# Fitting a nanobody to a monooxygenase surface

How does a binder grip a surface that is both greasy and charged? This site on an antibiotic biosynthesis monooxygenase from Actinomycetes mixes aromatic rings and small helix residues with arginines, aspartates and a lysine. A partner has to cover the nonpolar parts without stranding the charges.

The target sequence is: MSAKIIQYRTRREAAAENRRLVEAVLREAAQVADIQYAAFQQDDGVTFVHIVSQGSAQLTGLASFAEFQRDFDSRVEPGSRTTTTVDVLGLAVAPTPAAAPGA

The starting nanobody is: QVQLVESGGGLVQAGGSLRLSCAASGIISRISSVGWYRQAPGKERELVAGIILASGDTYYADSVKGRFTISRDNAKNTVYLQMNSLKPEDTAVYYCAAIDKDSPFDKYWGQGTQVTVSS

A model of the two together, with the target as the first chain:
Amino acid sequence: MSAKIIQYRTRREAAAENRRLVEAVLREAAQVADIQYAAFQQDDGVTFVHIVSQGSAQLTGLASFAEFQRDFDSRVEPGSRTTTTVDVLGLAVAPTPAAAPGA
Amino acid sequence: QVQLVESGGGLVQAGGSLRLSCAASGIISRISSVGWYRQAPGKERELVAGIILASGDTYYADSVKGRFTISRDNAKNTVYLQMNSLKPEDTAVYYCAAIDKDSPFDKYWGQGTQVTVSS
């Protein structure tokens, strides 16, 4: 089983919008059992990493993903996007406990 | 591998219509969605319209809503952009792009077709 790791930098002025759009995709994708998708923003505020290990076709069918893609190329610094194909060794994800007050 | 070829561009007077075609070939079963983009001189490429093939859902840029319609013909593996009530600001090179189910952050791009709207 393989996965894709995608990394790119946004223009600084586009980083907040990119994050908002990614968070919308994550919320919608969480409702689809066949999707395994993770996304990260690095501490520089502009570098994003996505890992798609399952359900790429279902991901591309989400309305939130279409919105994310609408002006994606204009948010991304030209030449900064890379894609790496990797073998999946496994995923270890525990259910998140109910959030404690003040967490 | 997927190849996209646009056609149907040309010169038209304001208020007129054109129909663009995006013909797909190769391993077309891998295509999840098709979009039309345009790039005017000195501007960044922008999405005009798109269609998600599995659902049939369509979406449009605000500047073209009500004037442009995206549609598809699965028998011909072709996506169309019907452009009505054309304005000089619609002048651009129009590109079709396709998203691969296995590589959703990458697009296959066509070579582009010029649309010129004269006043």

Each mutant is made from the best design so far, called the template, and compared with it. All structures and binding effects here are computed rather than measured, and may be mistaken.

## 1. D106A

Does D106A give the target a stronger predicted partner than the template? No, a weaker one.

Asp106, in the binder's CDR3 loop, forms a salt bridge with target Arg81. Alanine cannot supply that charge, which may explain the loss, though the mutant has no reliable modelled pose.

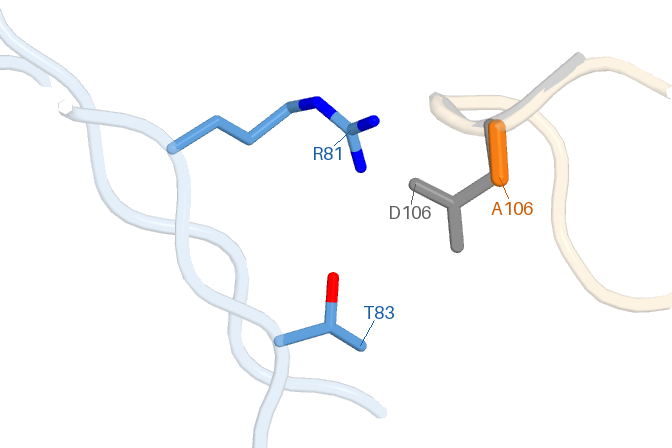
D106A beside target Arg81 and Thr83, with the old side chain gray, the new one orange and target residues blue. The close-ups each come from a single predicted structure, whose polar contacts are dashed; the discussion ignores those that don't recur across predictions.

## 2. S32T/I52V/K101S/F105P

Is predicted binding better after S32T/I52V/K101S/F105P, or not? It is far worse.

In the template, CDR3's Phe105 nestles among target Ile6, His50, Phe65, Phe68 and Phe72. Proline removes that aromatic ring and constrains the backbone. It is a likely culprit, but the other changes also alter contact residues, and the mutant cannot be placed confidently.

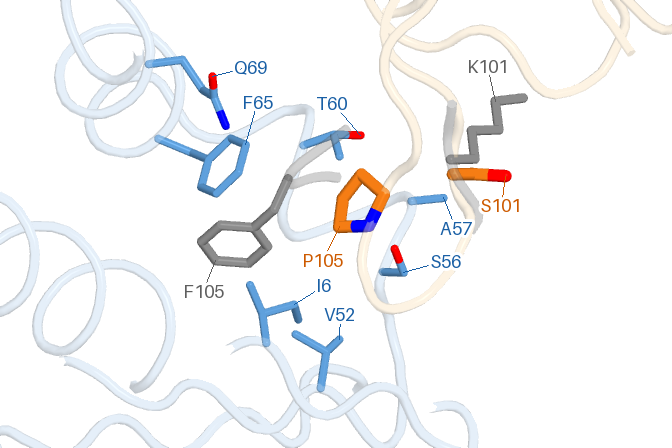
F105P and K101S laid onto the template's pose, near target Ile6, Ser56, Ala57 and Phe65.

## 3. Y59K/I99H/D102G/K107G

Is Y59K/I99H/D102G/K107G predicted to be the better binder? No, a much worse one.

The template's Tyr59 rests on target Ala66, its Ile99 on Thr60 and Gln69, and its Lys107 pairs with Asp73. All three are replaced, and two new glycines may loosen CDR3. With no trustworthy pose, the blame cannot be divided.

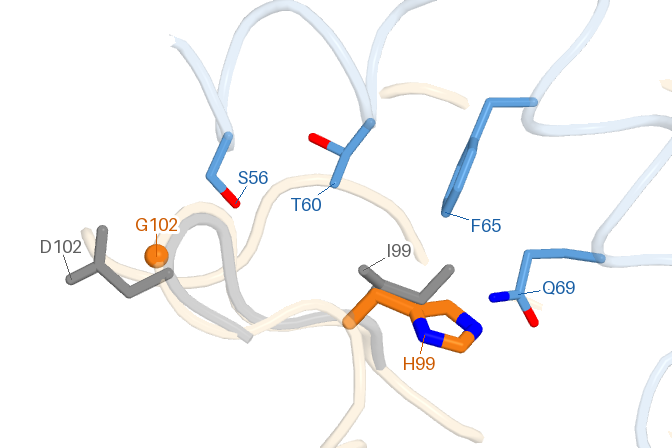
I99H and D102G laid onto the template's pose, near target Ser56, Thr60, Phe65 and Gln69.

## 4. S33I

Would the nanobody be expected to bind better or worse after S33I? Better, and this mutant becomes the template.

Ser33 in CDR1 has no lasting contact, whereas isoleucine reaches target Ala66. Covering that methyl group with a nonpolar side chain plausibly supplies the gain. Binder Tyr60 also adds a backbone hydrogen bond to target Arg70, while binder Ile99 and Pro104 leave target Thr60.

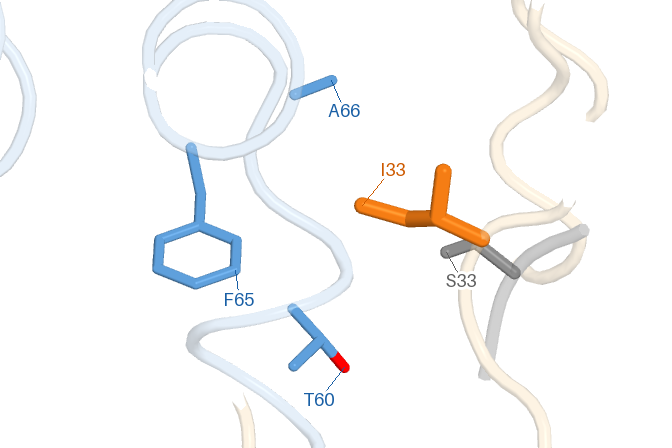
S33I with target Thr60, Phe65 and Ala66.

## 5. S32F

Does S32F damage the interface? Yes, predicted binding suffers badly.

Ser32 in CDR1 sits against target Thr60 and hydrogen-bonds to it. Phenylalanine loses the bond but touches target Thr60, Phe65 and Ala66. Meanwhile, binder Leu47, Ile52 and Tyr59 lose contacts, suggesting that the ring wedges the surfaces apart.

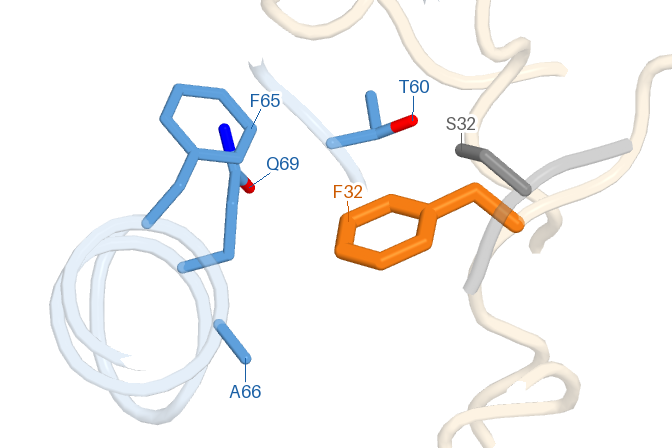
S32F with target Thr60, Phe65, Ala66 and Gln69.

## 6. S32M

Does S32M make a stronger partner for the target? No, it is predicted to be far weaker.

Methionine gives up the hydrogen bond while lying against target Ala57 and Thr60, and binder Asp102 gains a backbone hydrogen bond to target Lys4. These contacts hardly explain so large a drop, but even a flexible side chain may be too big here.

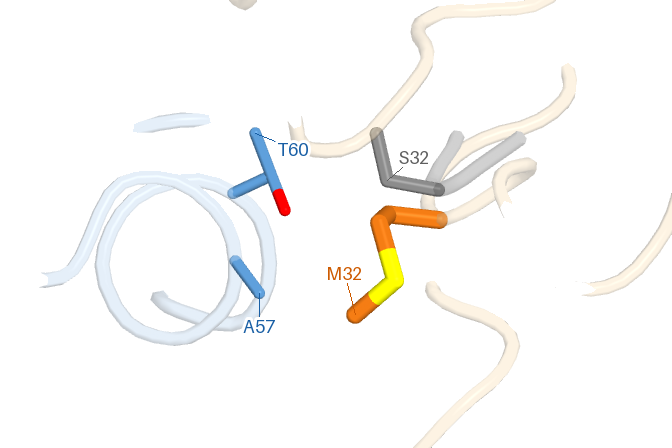
S32M with target Ala57 and Thr60.

## 7. S32K/S103F/F105L/D106G

Does binding improve after S32K/S103F/F105L/D106G? No, the prediction is much worse.

The binder loses both its Phe105 ring and the charge that pairs with target Arg81, while two serines become bulky. Any of these could hurt, and no dependable pose emerges to tell them apart.

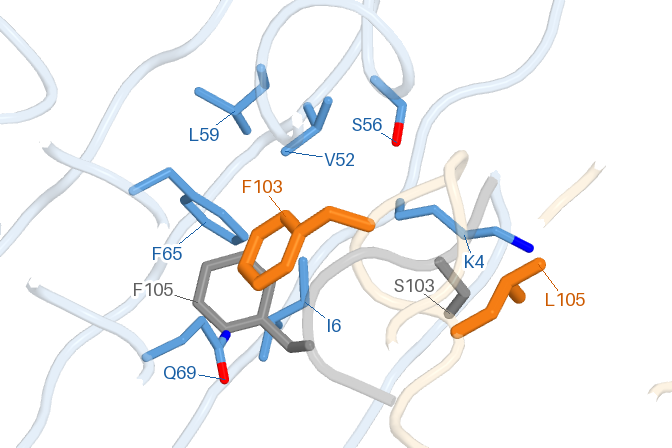
F105L and S103F laid onto the template's pose, near target Lys4, Ile6, Val52 and Phe65.

## 8. F105V

Is F105V predicted to outperform the template? No, it comes out worse.

Valine touches target Ile6, Phe72 and Arg81 but misses His50, Phe65 and Phe68, and this position's backbone hydrogen bond to Arg81 disappears. Despite new contacts elsewhere, valine seems too short to fill this aromatic pocket.

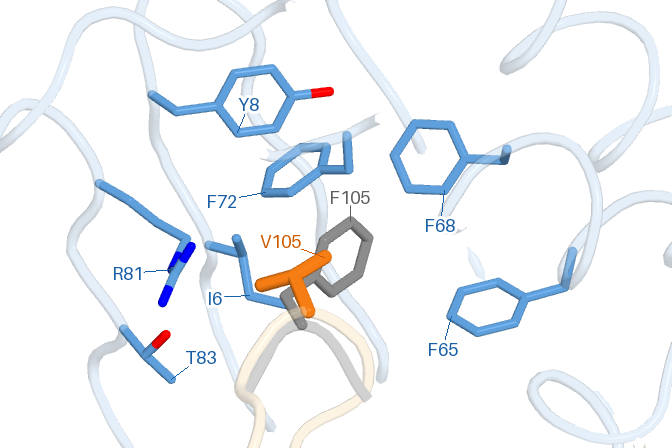
F105V with target Ile6, Phe65, Phe68, Phe72 and Arg81.

## 9. I33A/L53V/I99L/D102E

Would I33A/L53V/I99L/D102E bind better or worse? Far worse, by prediction.

Binder Ala33 no longer reaches target Ala66. The other changes preserve their positions' roles: Val53 has no steady contact, Leu99 meets target Phe65 and Gln69, and Glu102 only grazes the surface. Suspicion falls on I33A, though this mutant does not isolate it.

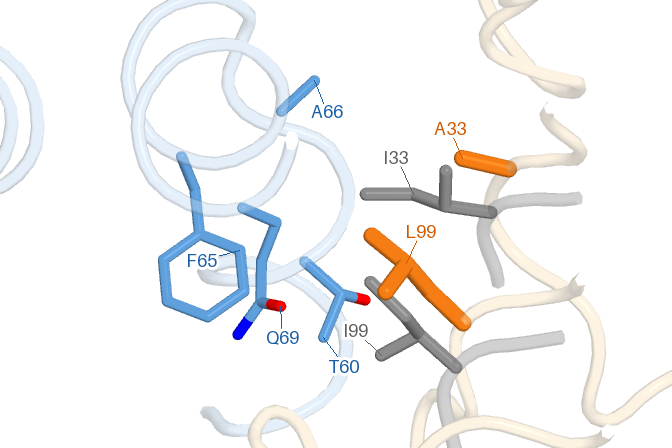
I99L and I33A with target Thr60, Phe65, Ala66 and Gln69.

## 10. I33Y/Y59S/I99L/K101Q

Does I33Y/Y59S/I99L/K101Q harm the interface? Yes, computed binding falls sharply.

The binder's Tyr33 and Gln101 keep their predecessors' contacts, but CDR2 loses ground: Ser59 reaches neither target Ala66 nor Arg70, and binder Ile52 leaves Ala66. Removing one ring at 59, or crowding another in at 33, could be responsible.

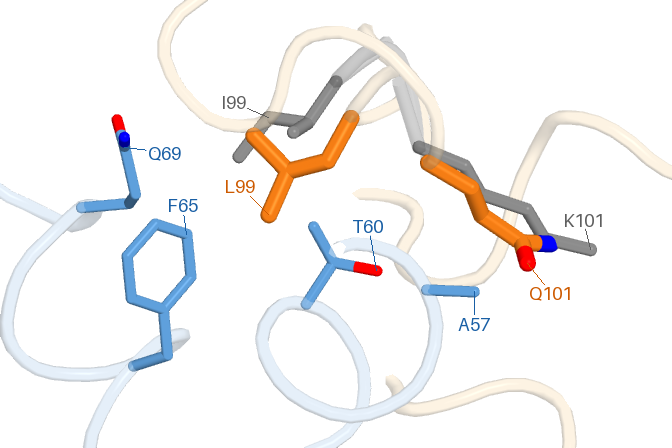
K101Q and I99L with target Ala57, Thr60, Phe65 and Gln69.

## 11. S32D/I33R/I99L/D102N

Does the target gain a stronger partner from S32D/I33R/I99L/D102N? No, a far weaker one is predicted.

Charges replace the CDR1 residues facing target Thr60 and Ala66. Burying them against uncharged side chains would be costly, although that remains a guess without a credible pose.

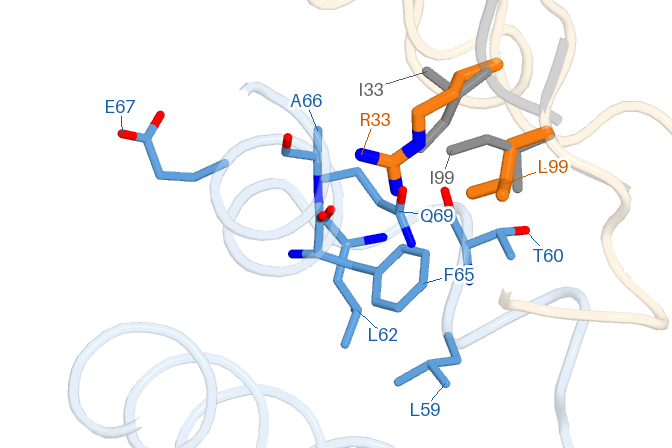
I33R and I99L laid onto the template's pose, near target Thr60, Phe65, Ala66 and Gln69.

## 12. K107Q

Is predicted binding better after K107Q, or not? It is about the same, so the template stays.

At this CDR3 position, glutamine keeps lysine's hydrogen bond to target Gln69 but drops the salt bridge to Asp73. That bridge may be worth little, or its loss may be offset as binder Ile99 and Pro104 return to target Thr60.

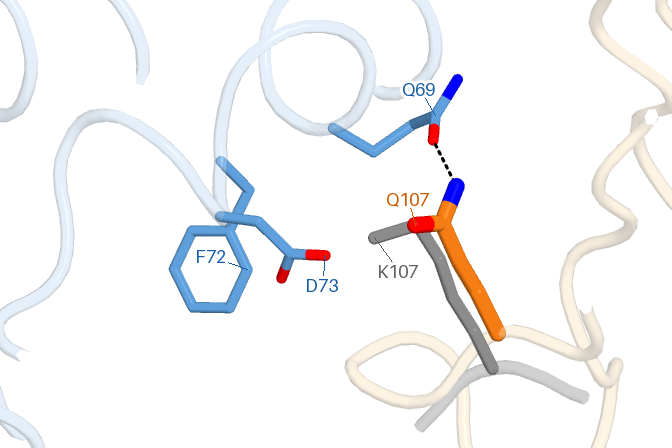
K107Q with target Gln69, Phe72 and Asp73.

## 13. S32L

Is S32L predicted to be the better binder? No, it is far worse.

Leucine lacks the hydroxyl that bonds to target Thr60, and the mutant finds no convincing pose. Together with phenylalanine and methionine, it points to a size limit at binder position 32.

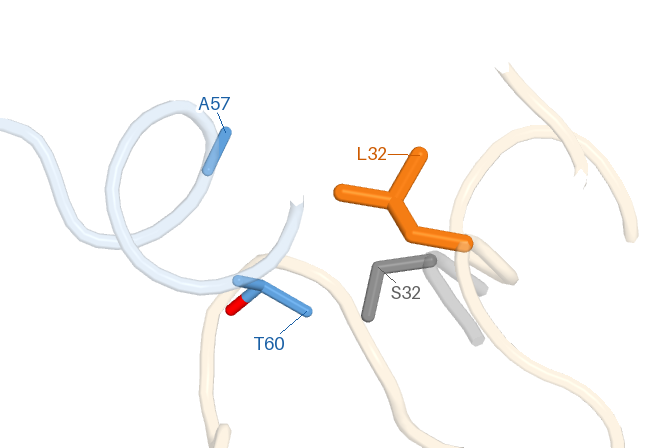
S32L with target Ala57 and Thr60.

## 14. I33A

Should we expect better or worse binding after I33A? Much worse.

Alanine loses isoleucine's contact with target Ala66. Binder Tyr59 also leaves Ala66, and binder Tyr60 loses its backbone hydrogen bond to target Arg70, so isoleucine appears to steady its neighbours. This change alone could account for mutant 9.

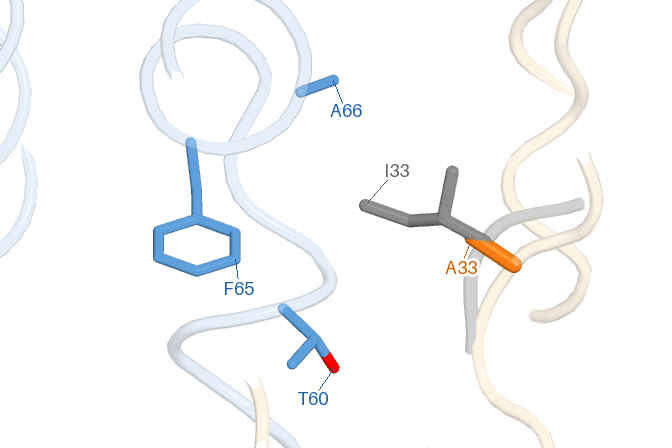
I33A with target Thr60, Phe65 and Ala66.

## 15. S32A/I99L/D102I/S103E

Does S32A/I99L/D102I/S103E damage the interface? No, predicted binding benefits, and this mutant becomes the template.

Binder Ala32 stays against target Thr60 without a hydrogen bond, suggesting that smallness matters more than the hydroxyl. In CDR3, Leu99 adds target Thr60 to its contacts with Phe65 and Gln69. Two binder positions that only brushed the target now engage it: Ile102 makes a backbone hydrogen bond to Ser56, and Glu103 forms a salt bridge with Lys4. Binder Lys107 loses its bond to target Gln69. The new charge pair is an appealing explanation, but no single change can take the credit.

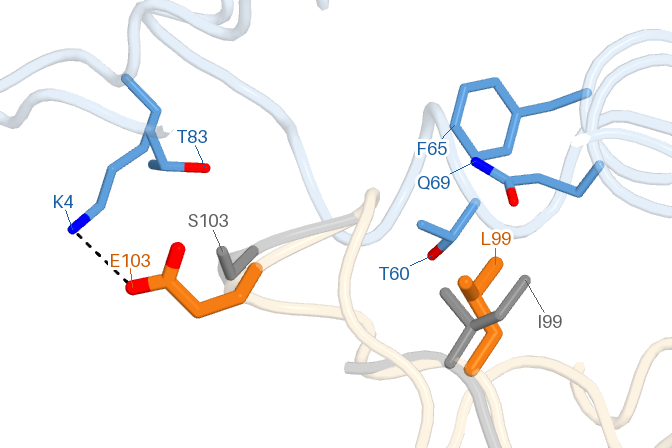
I99L and S103E with target Lys4, Thr60, Phe65 and Gln69.

## 16. A32S/I33S/D57K/I102Y

Does A32S/I33S/D57K/I102Y give the target a stronger predicted partner? No, a much weaker one.

Binder Ser32 recovers its hydrogen bond to target Thr60, but the binder's Ser33 loses target Ala66 and its Tyr102 loses the backbone bond to Ser56. Lys57 in CDR2 merely skims target Ala63. Given the earlier single changes, removing Ile33 probably contributes.

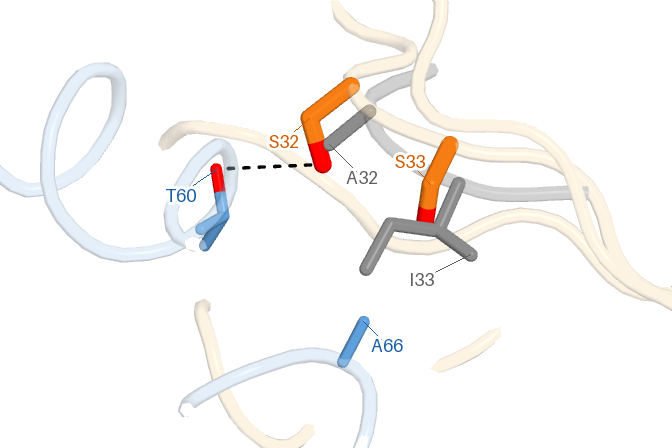
A32S and I33S with target Thr60 and Ala66.

## What this target wants

The best design is mutant 15, which carries S32A/S33I/I99L/D102I/S103E relative to the start. It is predicted to bind far better than the starting nanobody, with a confidently modelled interface.

Its sequence is: QVQLVESGGGLVQAGGSLRLSCAASGIISRIAIVGWYRQAPGKERELVAGIILASGDTYYADSVKGRFTISRDNAKNTVYLQMNSLKPEDTAVYYCAALDKIEPFDKYWGQGTQVTVSS

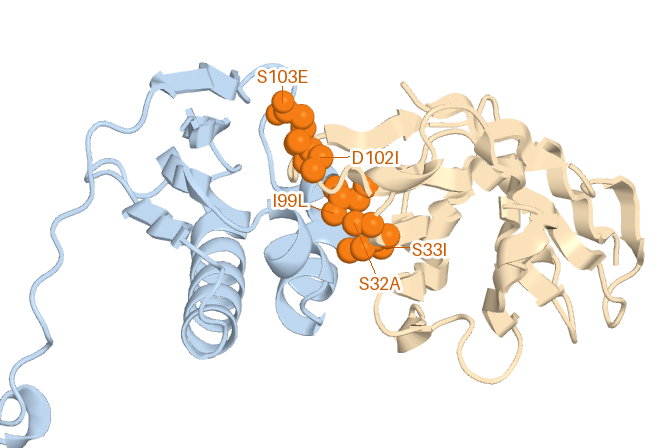
The final complex, with the target pale blue, the binder pale orange and side chains that differ from the start as orange spheres.

The predictions favor a nonpolar anchor flanked by matched charges. In CDR3, Phe105 fills the target's aromatic pocket and Asp106 pairs with target Arg81. The binder's Leu99, Ile102 and Glu103 are favored as part of a group, while its Lys107 can become glutamine at little predicted cost.

Along the target's helical face, the predictions favor a tiny residue at binder position 32, alanine or serine, against Thr60, and an isoleucine at 33 to cover Ala66. The binder's Ile52 and Tyr59 add to that packing, though neither is tested alone. The changes to avoid are adding bulk at 32, shrinking the side chain at 33 or 105, and removing the negative charge at 106.